A single phenylalanine gives this site its character. It belongs to the target, and its aromatic ring offers a greasy surface in a region otherwise rich in polar side chains and exposed backbone. The target is a predicted amidohydrolase from the Terrabacteria group, and the binder is a minibinder of 68 residues. Every structure and every outcome below came from computation; none was measured at the bench.

Target sequence: MDDASTTFRVALAQVPISGDARVNGDTIRTAMRRASEAGARLVQLPEGALSGYAKNPITDWAEVDWGVVRSELESIMRLAAELELWVVLGSAHPLSSPRLPHNSVYVISDAGQVVDRYDKRRLSHTEVTEFYTAGSEPVVFDIDGYRFGLVVCVEINFPELFIEYAGLGVDCLLFSSYPVDSVFAVKARAYAAIHCYWVSMTNPSETSTFCPSSVFGPNGDILATVDGAEGVVTVELDRDAPEFDIALTKARPWRASVPSDPAYDTRSLDDPRSRDRTCL

Starting binder sequence: SRPFTGEDMAELKAMMPELKAKMERKGLQAAETMERIEKEMERDPAQLMRIVAFLIKYLDKLPDWDLN

Structure prediction before any mutation:
Amino acid sequence: MDDASTTFRVALAQVPISGDARVNGDTIRTAMRRASEAGARLVQLPEGALSGYAKNPITDWAEVDWGVVRSELESIMRLAAELELWVVLGSAHPLSSPRLPHNSVYVISDAGQVVDRYDKRRLSHTEVTEFYTAGSEPVVFDIDGYRFGLVVCVEINFPELFIEYAGLGVDCLLFSSYPVDSVFAVKARAYAAIHCYWVSMTNPSETSTFCPSSVFGPNGDILATVDGAEGVVTVELDRDAPEFDIALTKARPWRASVPSDPAYDTRSLDDPRSRDRTCL
Amino acid sequence: SRPFTGEDMAELKAMMPELKAKMERKGLQAAETMERIEKEMERDPAQLMRIVAFLIKYLDKLPDWDLN
């Protein structure tokens, strides 16, 4: 039958993040059950959701019990299998001593397996100097005919990453963050409109009055926003929705073609009226 | 489960100018944050008070290099 008619339900979990991975694990599992009850295929958690985020609430990695982080991650993986739910989970990822951890997002399948990990590439100044080791690779993965990419927090300031994911054929960017004001939403929404893909921004409860979690459509619409400090909200991704037809079937393929289209090749343009940028 | 009192509401309202000033000093979007706080004040004021207190402390610890 027609594979182009498939829709996809994403849940955004705007939840609190503590410095205690046991508490965070309970919070995450509760959000997973809520997302499953709402019919979500995938639930997205904020930056640092499992381990805590540095610089807050984590001020020193010596405070973190990595054995507990691992045990909670394993329990989340088992629940993902039970619920048949994909989980996009922010957490620090420990490396071999003496390296600082990655700032990571685990991709956990509906079979309860970590199938990939995105390691934040563009770290903030304090992150790279004091808390984390930078990653180097994009991550994409496919579920039910939809392609997802991953970006994290301050990476919203690096347009080359969003251009890269457009070129990788992403339908939806999963943007997990710990924002400091609403300008994060302005930037995320702009990328959704420019690249004609969904951007799903998931933020924690603690920063919700700075910037609530939202989903932005390929046409730049705000499709959902989490109301209140804590909540799980779902959005249906539908590439066949009439309101996205122009963005997805006209604008996106045209914008992708322009850099290499012979109609824009001006290398043979030899016109003194063109060369003289001061002539009338 | 302690009930949120009129004294608690007064304390929350007193923290708002401090949060606004700290955000403005750092060049952040204070007006939108204040609007969200006012909207949420009726929904769950006890949780909001904890969040506002947290944000004030967070901004005090946040170096300018990490903004945006």
């Amino acid at each position: 039958m027609d594979d182009a008619s498939t829709t996809f339900r994403v849940a955004l979990a705007q939840v609190p993040i503590s410095g205690d991975a046991r508490v965070n694990g309970d919070t995450i599992r509760t959000a997973m059950r809520r997302a499953s009850e709402a019919g979500a295929r995938l639930v997205q958690l904020p930056e640092g959701a499992l381990s805590g985020y540095a610089k807050n609430p984590i001020t020193d990695w010596a405070e973190v019990d990595w054995g507990v982080v691992r045990s909670e991650l394993e329990s989340i993986m088992r629940l993902a299998a039970e619920l048949e739910l994909w989980v996009v989970l922010g957490s620090a990822h420990p490396l071999s001593s003496p390296r600082l951890p990655h700032n990571s997002v685990y991709v956990i399948s509906d079979a309860g397996q970590v199938v990939d990990r995105y390691d934040k590439r563009r770290l903030s100044h304090t992150e790279v100097t004091e808390f984390y080791t930078a990653g180097s690779e994009p991550v994409v993965f496919d579920i039910d005919g939809y392609r997802f990419g991953l970006v994290v927090c301050v990476e919203i300031n690096f347009p080359e990453l969003f251009i890269e994911y457009a070129g990788l054929g992403v339908d939806c960017l999963l943007f997990s963050s710990y924002p400091v004001d609403s300008v994060f939403a302005v930037k995320a929404r702009a990328y959704a409109a420019i690249h004609c893909y969904w951007v799903s921004m998931t933020n924690p409860s603690e920063t919700s009055t700075f910037c609530p979690s939202s989903v932005f459509g390929p046409n730049g619409d705000i499709l959902a926003t989490v109301d209140g400090a804590e909540g799980v909200v779902t959005v249906e991704l539908d590439r066949d929705a009439p309101e996205f037809d122009i963005a997805l079937t006209k604008a996106r393929p045209w914008r992708a073609s322009v850099p290499s289209d012979p109609a824009y090749d001006t290398r043979s343009l030899d016109d003194p009226r063109s060369r003289d940028r001061t002539c009338l | 489960s302690r009930p949120f009192t009129g004294e608690d509401m007064a304390e929350l309202k007193a923290m708002m100018p401090e949060l606004k000033a700290k955000m403005e000093r750092k060049g952040l979007q204070a007006a939108e944050t204040m609007e969200r706080i006012e909207k949420e004040m009726e929904r769950d004021p006890a949780q909001l008070m904890r969040i506002v207190a947290f944000l004030i402390k967070y901004l005090d610890k946040l170096p300018d290099w990490d903004l945006n």

The phenylalanine is Phe210 of the target. In the starting model, binder residues Met23, Thr33, Leu55, Tyr58 and Leu59 all touched it. Around this apolar center, the binder's Arg36 hydrogen-bonded through its side chain to the target backbone at Thr209 and Phe210, while Lys39 and Arg43 formed salt bridges with the target's Asp227. At the far edge, the binder's Asp66 paired with the target's Lys55. This starting design was the first template; each mutant was compared with the template of its moment and replaced it only if it was predicted to be better.

## Ile37→Tyr with Leu55→Ile

This mutant carried one substitution in helix 2 and one in helix 3. The predicted effect was negative, and the template was kept. In the template, Ile37 packed against the target's Thr209 and Leu55 against Phe210. The mutant had no reliable modelled placement, so its new contacts could not be read. A bulky tyrosine may have fitted poorly beside the small Thr209, but the two substitutions were not separated.

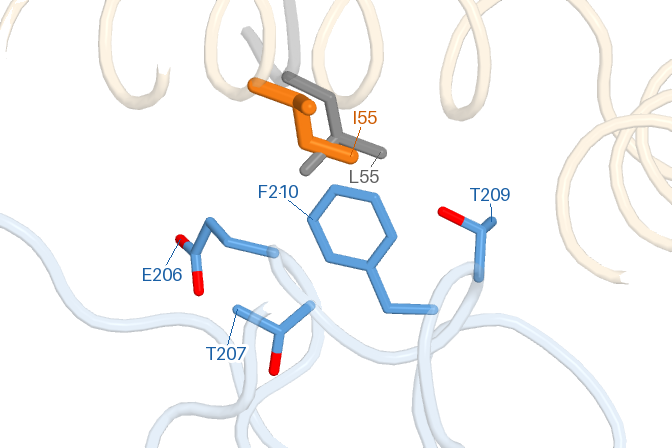
Leu55→Ile in close-up, with the old side chain in gray, the new one in orange and target residues Glu206, Thr207, Thr209 and Phe210 in blue. In every panel, a dashed line is a polar contact in that particular model; the discussion ignores those that don't recur across predictions.

## Tyr58→Gln with Trp65→Ile

Here both substitutions replaced aromatic residues, one in helix 3 and one in the loop near the binder's end. The modelled interaction became much weaker, leaving the template unchanged. Tyr58 had lain against the target's Tyr178, Val180 and Phe210, and Trp65 against His125. No trustworthy pose emerged for the mutant. The shared loss of aromatic surface is a plausible cause, though the pair cannot show which residue mattered more.

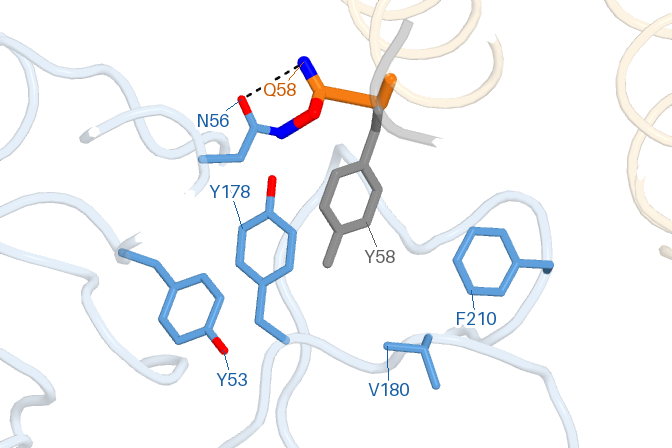
Tyr58→Gln beside target residues Tyr53, Asn56, Tyr178, Val180 and Phe210.

## Leu28→His with Arg36→Lys

The substitutions fell in the loop before helix 2 and within helix 2 itself. The predicted effect was negative, so the template stood. Leu28 had packed on the target's Asp181; Arg36 had hydrogen-bonded to the backbone of Thr209 and Phe210 and packed on Thr209 and Pro212. The mutant's own contacts remained unresolved. Lysine keeps arginine's positive charge but has fewer hydrogen-bonding groups, which may have counted against it, with histidine's share unknown.

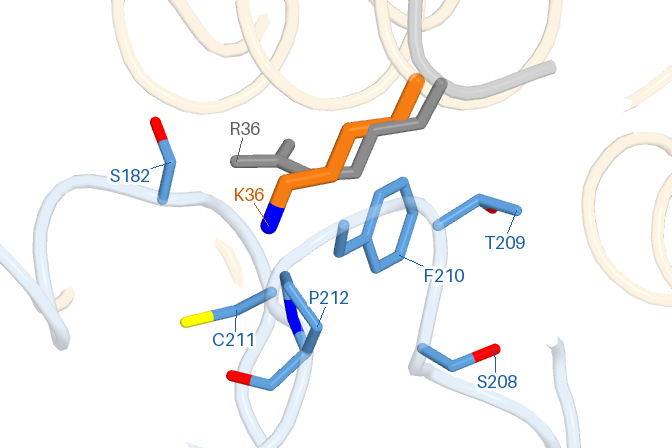
Arg36→Lys, laid onto the earlier design's pose, near target residues Ser182, Ser208, Thr209, Phe210, Cys211 and Pro212.

## Glu32→Tyr with Arg43→Asn

Both substitutions lay in helix 2. The predicted effect was neutral, and the template was retained. Glu32 had hydrogen-bonded to the target's Ser182; Tyr32 instead packed on Ser182, Thr209, Phe210 and Pro212. Arg43 had held a salt bridge with Asp227 and packed on Gly228, whereas Asn43 made no steady contact. Arg36 also moved its hydrogen bonds to the backbone of Ser208 and Gly228. The tyrosine's added packing may have offset the lost charge pair.

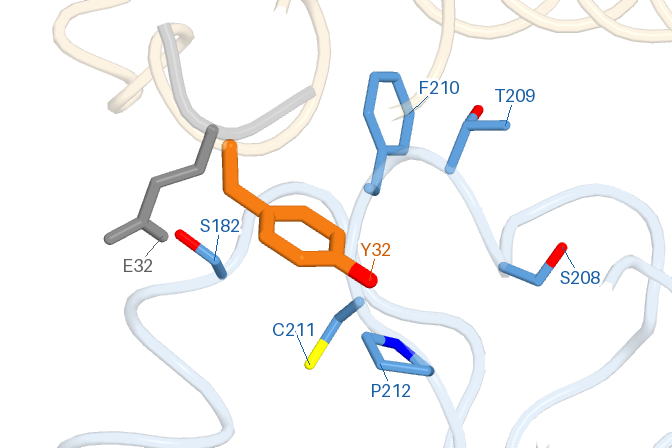
Glu32→Tyr among target residues Ser182, Ser208, Thr209, Phe210, Cys211 and Pro212.

## Arg43→Pro with Leu55→Val

This mutant changed helix 2 and helix 3 together. Its modelled interaction was far weaker, and the template did not change. The template's Arg43 paired with the target's Asp227, while Leu55 covered part of Phe210. No dependable arrangement was predicted for the replacements. Proline tends to disrupt a helix and carries no charge to meet Asp227, a likely handicap, although valine's contribution could not be isolated.

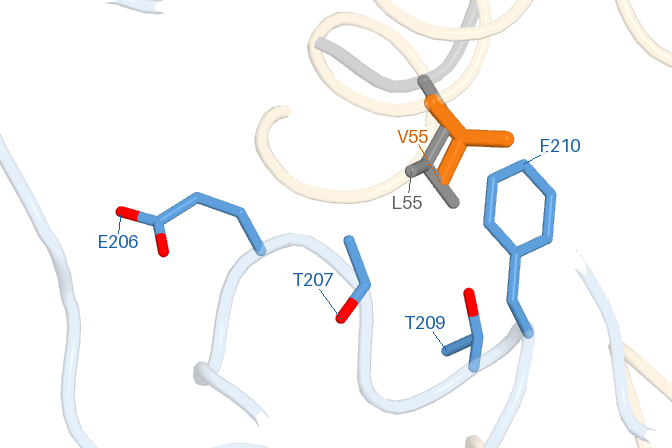
Leu55→Val, laid onto the earlier design's pose, with target residues Glu206, Thr207, Thr209 and Phe210.

## Arg43→Asp with Tyr58→Val

Again one substitution sat in helix 2 and the other in helix 3. The predicted effect was strongly negative; the template carried on. Arg43's salt bridge with the target's Asp227 and Tyr58's packing on Tyr178, Val180 and Phe210 were the contacts at stake, and the mutant's model was too uncertain to show what replaced them. Asp43 would have put a negative charge where a positive one had met Asp227, so repulsion may have contributed, alongside the loss of the aromatic ring.

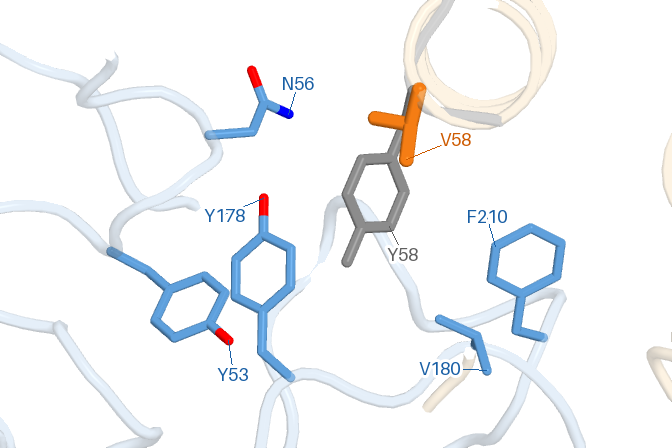
Tyr58→Val, laid onto the earlier design's pose, facing target residues Tyr53, Asn56, Tyr178, Val180 and Phe210.

## Gln29→Asn with Asp60→Asn

One substitution was in the loop before helix 2, the other in helix 3. The predicted effect was positive, and this mutant became the new template. Asn29 kept both the backbone hydrogen bond to the target's Asp181 and the packing there. Residue 60 touched nothing steadily before or after. Elsewhere, Leu28 gained packing on Val180, Glu32 on Ser182 and Leu55 on Thr207. Those small gains fit the result, but neither substitution can be given the credit.

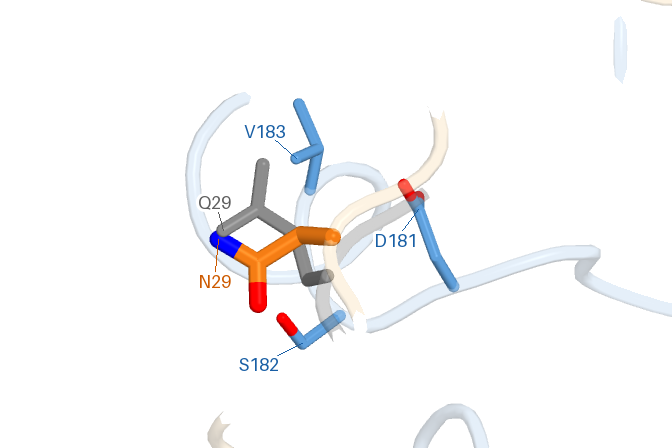
Gln29→Asn beside target residues Asp181, Ser182 and Val183.

## Leu55→Gln

This single substitution in helix 3 exchanged an apolar side chain for a polar one. The modelled interaction became far stronger, and the mutant was adopted as the template. Leu55 had packed on the target's Thr207 and Phe210. Gln55 kept the contact with Phe210 while its side chain hydrogen-bonded to Thr209 and to the backbone of Glu206. Phe54 gained packing on Pro57, though Tyr58 lost its contact with Phe210. Glutamine probably suited this spot because it could satisfy polar groups beside the phenylalanine.

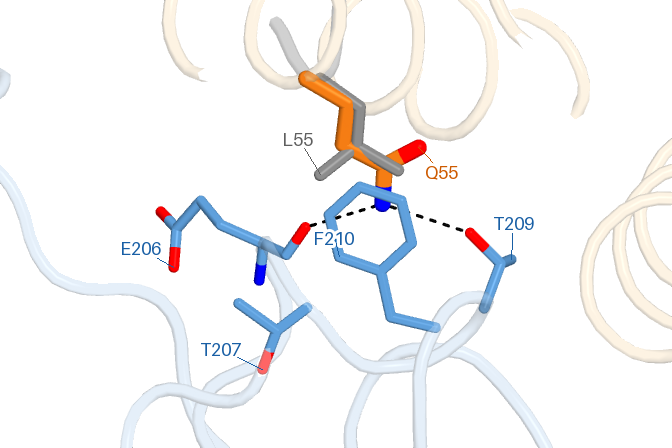
Leu55→Gln with target residues Glu206, Thr207, Thr209 and Phe210.

## Arg36→Asp

Here a positive side chain in helix 2 became a negative, shorter one. The predicted effect was strongly negative, and the template remained in place. Arg36 had hydrogen-bonded to the target backbone at Thr209 and Phe210 and packed on Thr209 and Pro212; Asp36 retained only packing on Thr209. A new hydrogen bond from the binder's Gln47 to the target's Glu230 evidently did not compensate. With no second substitution, the loss belonged to position 36, and the missing hydrogen bonds are its likeliest source.

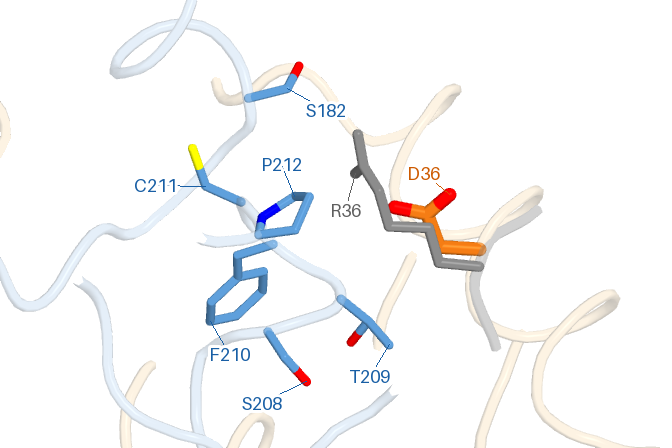
Arg36→Asp near target residues Ser182, Ser208, Thr209, Phe210, Cys211 and Pro212.

## Tyr58→Asp

This substitution in helix 3 was also made alone. The modelled interaction weakened greatly, so the template held. In the template, Tyr58 packed on the target's Tyr53, Tyr178 and Val180 and hydrogen-bonded to Tyr53. Asp58 kept none of this, making only a hydrogen bond to Asn56. A small charged group probably could not replace a broad aromatic surface among these residues.

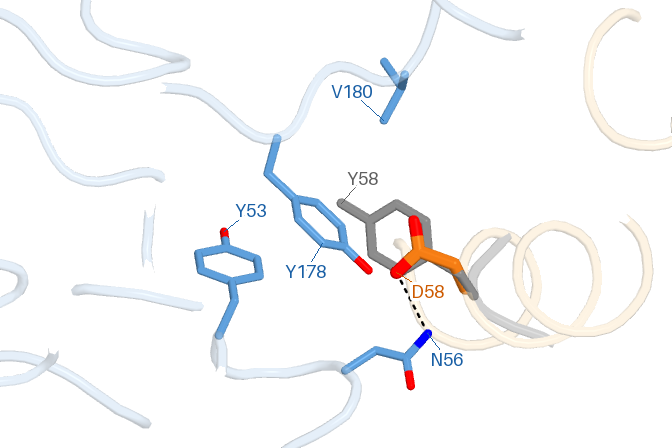
Tyr58→Asp beside target residues Tyr53, Asn56, Tyr178 and Val180.

## Thr33→Tyr with Arg36→Leu

Two helix 2 positions changed at once. The predicted effect was strongly negative, and the template was not replaced. Thr33 had hydrogen-bonded through its side chain to the backbone of the target's Thr209 and packed on Thr209 and Phe210, next to the hydrogen bonds of Arg36. The mutant could not be placed with confidence. Leucine cannot form side-chain hydrogen bonds, which may explain part of the loss; the effect of Tyr33 stayed unknown.

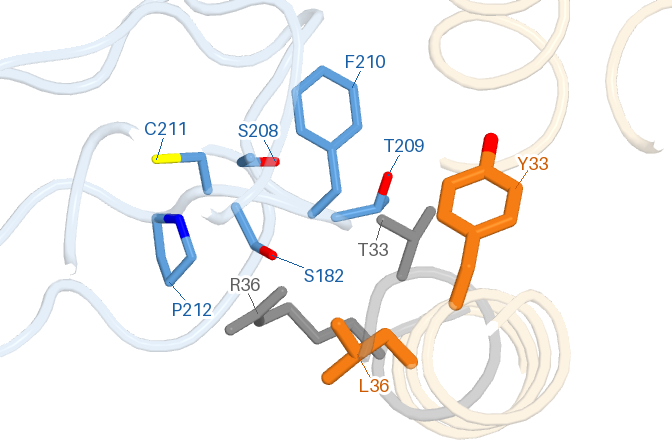
Thr33→Tyr and Arg36→Leu near target residues Ser182, Ser208, Thr209, Phe210, Cys211 and Pro212.

## Met23→Phe with Pro63→Asn

The substitutions were in helix 1 and in the loop after helix 3. The modelled interaction was much weaker, and the template persisted. Phe23 still packed on the target's Phe210, and Asn63 gained a hydrogen bond to Thr126. However, Leu19 lost its contact with Phe210, and Asn29 lost its backbone hydrogen bond to Asp181. These losses only partly account for so large a drop, and the pair leaves its origin open.

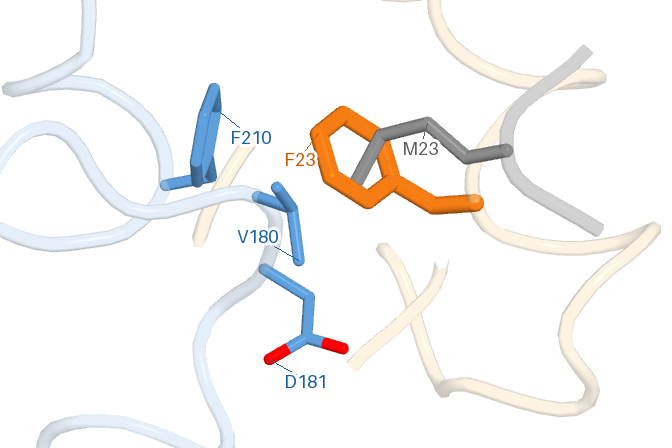
Met23→Phe with target residues Val180, Asp181 and Phe210.

## Asn29→Pro with Asn68→Gln

This mutant altered the loop before helix 2 and the binder's final residue. The predicted effect was neutral, so the template was kept. Pro29 lost the backbone hydrogen bond to the target's Asp181 but packed on both Asp181 and Val183. Asn68 had packed on Phe184; Gln68 made only a marginal contact with Asn157. The extra packing at position 29 may have balanced the missing bond.

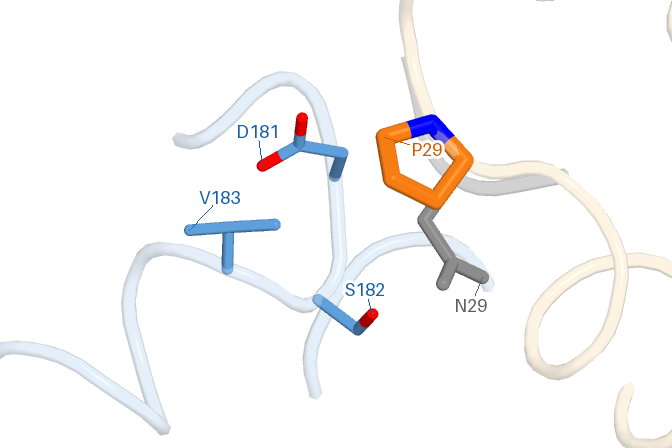
Asn29→Pro beside target residues Asp181, Ser182 and Val183.

## Leu19→Ser with Pro63→Arg

One substitution was in helix 1, the other in the loop after helix 3. The predicted effect was strongly negative, and the template stayed. Leu19 had packed on the target's Phe210; Ser19 touched nothing steadily, and Met23 lost its contact with Phe210 too. Arg63 gained a salt bridge with Glu130, and Lys26 gained one with Asp181. Losing apolar cover over Phe210 may have outweighed those new charge pairs.

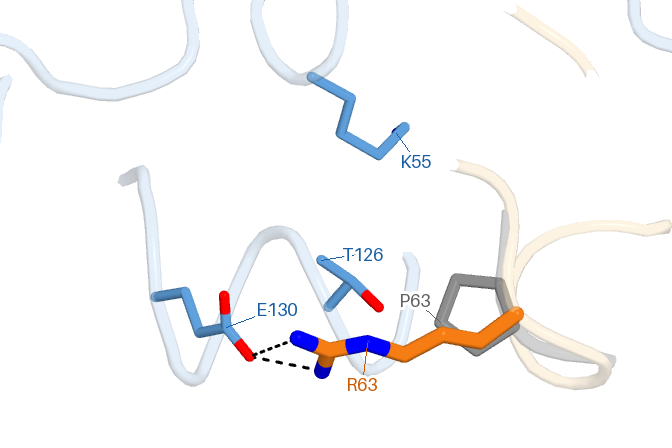
Pro63→Arg near target residues Lys55, Thr126 and Glu130.

## Ile37→Val

This lone substitution trimmed an apolar side chain in helix 2. The modelled interaction was essentially unchanged, and the template was retained. Val37 still packed on the target's Thr209, as Ile37 had; elsewhere, Phe54 lost its contact with Pro57. The two side chains are similar in character, which probably explains the small effect.

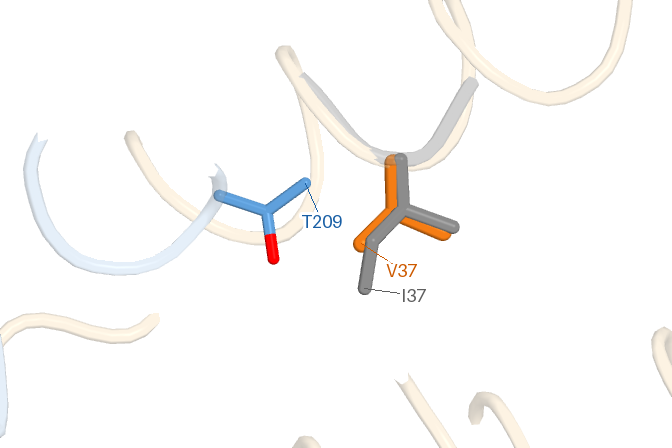
Ile37→Val against target residue Thr209.

## Met16→Ile with Pro63→Ser

The substitutions lay in helix 1 and in the loop after helix 3. The predicted effect was positive, and this mutant became the template. Residue 16 had no steady target contact in either form, and residue 63 only grazed Thr126 in both. Tyr58, though, regained packing on the target's Phe210 and gained a side-chain hydrogen bond to the backbone of Tyr178. It lost packing on Tyr53, and Trp65 lost a hydrogen bond to His125. The contacts do not show which substitution helped.

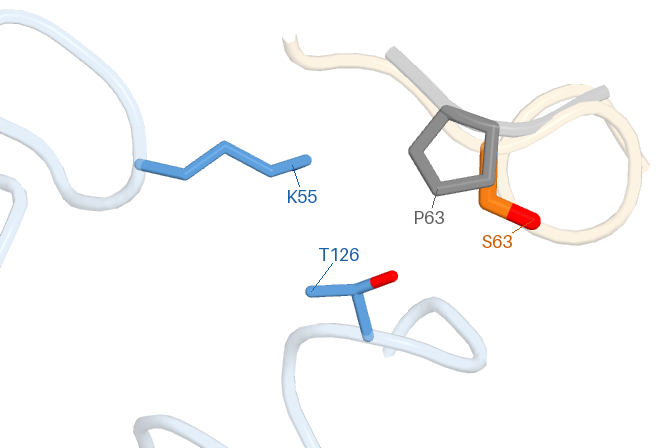
Pro63→Ser with target residues Lys55 and Thr126.

## The overall best

The mutant with Met16→Ile and Pro63→Ser was the best overall. It also carried Gln29→Asn, Leu55→Gln and Asp60→Asn, and its predicted binding was far stronger than that of the starting design.

Final binder sequence: SRPFTGEDMAELKAMIPELKAKMERKGLNAAETMERIEKEMERDPAQLMRIVAFQIKYLNKLSDWDLN

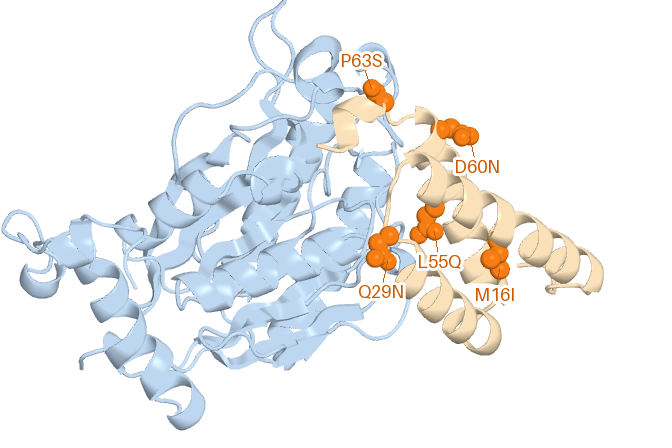
The whole final complex, with the target in pale blue, the binder in pale orange and the side chains that differ from the start as orange spheres.

## What this target wants from a binder

The predictions favor apolar cover for Phe210, supplied from helix 1 by Leu19 and Met23 and from helix 3 by Leu59. Serine at 19 and phenylalanine at 23 each accompanied large losses, but only in pairs. Position 58 calls for an aromatic side chain: aspartate failed there alone, and glutamine and valine did so in company.

Beside that apolar patch, the predictions favor polar side chains that reach the target's backbone. Glutamine at 55 has the clearest support, having been tested alone. Arginine at 36 is preferred over aspartate, with paired evidence against lysine and leucine. Position 37 tolerates isoleucine or valine, while tyrosine there is doubtful.

Near Asp227, positive charge at 39 and 43 makes sense. Aspartate and proline at 43 are best avoided, though both were tested in pairs, and asparagine was tolerated alongside Tyr32. Asp66, never varied, hydrogen-bonds to Ser124 and Thr126 and seems worth keeping. Position 29 accepts asparagine or proline, and serine at 63 appears safe beside Ile16.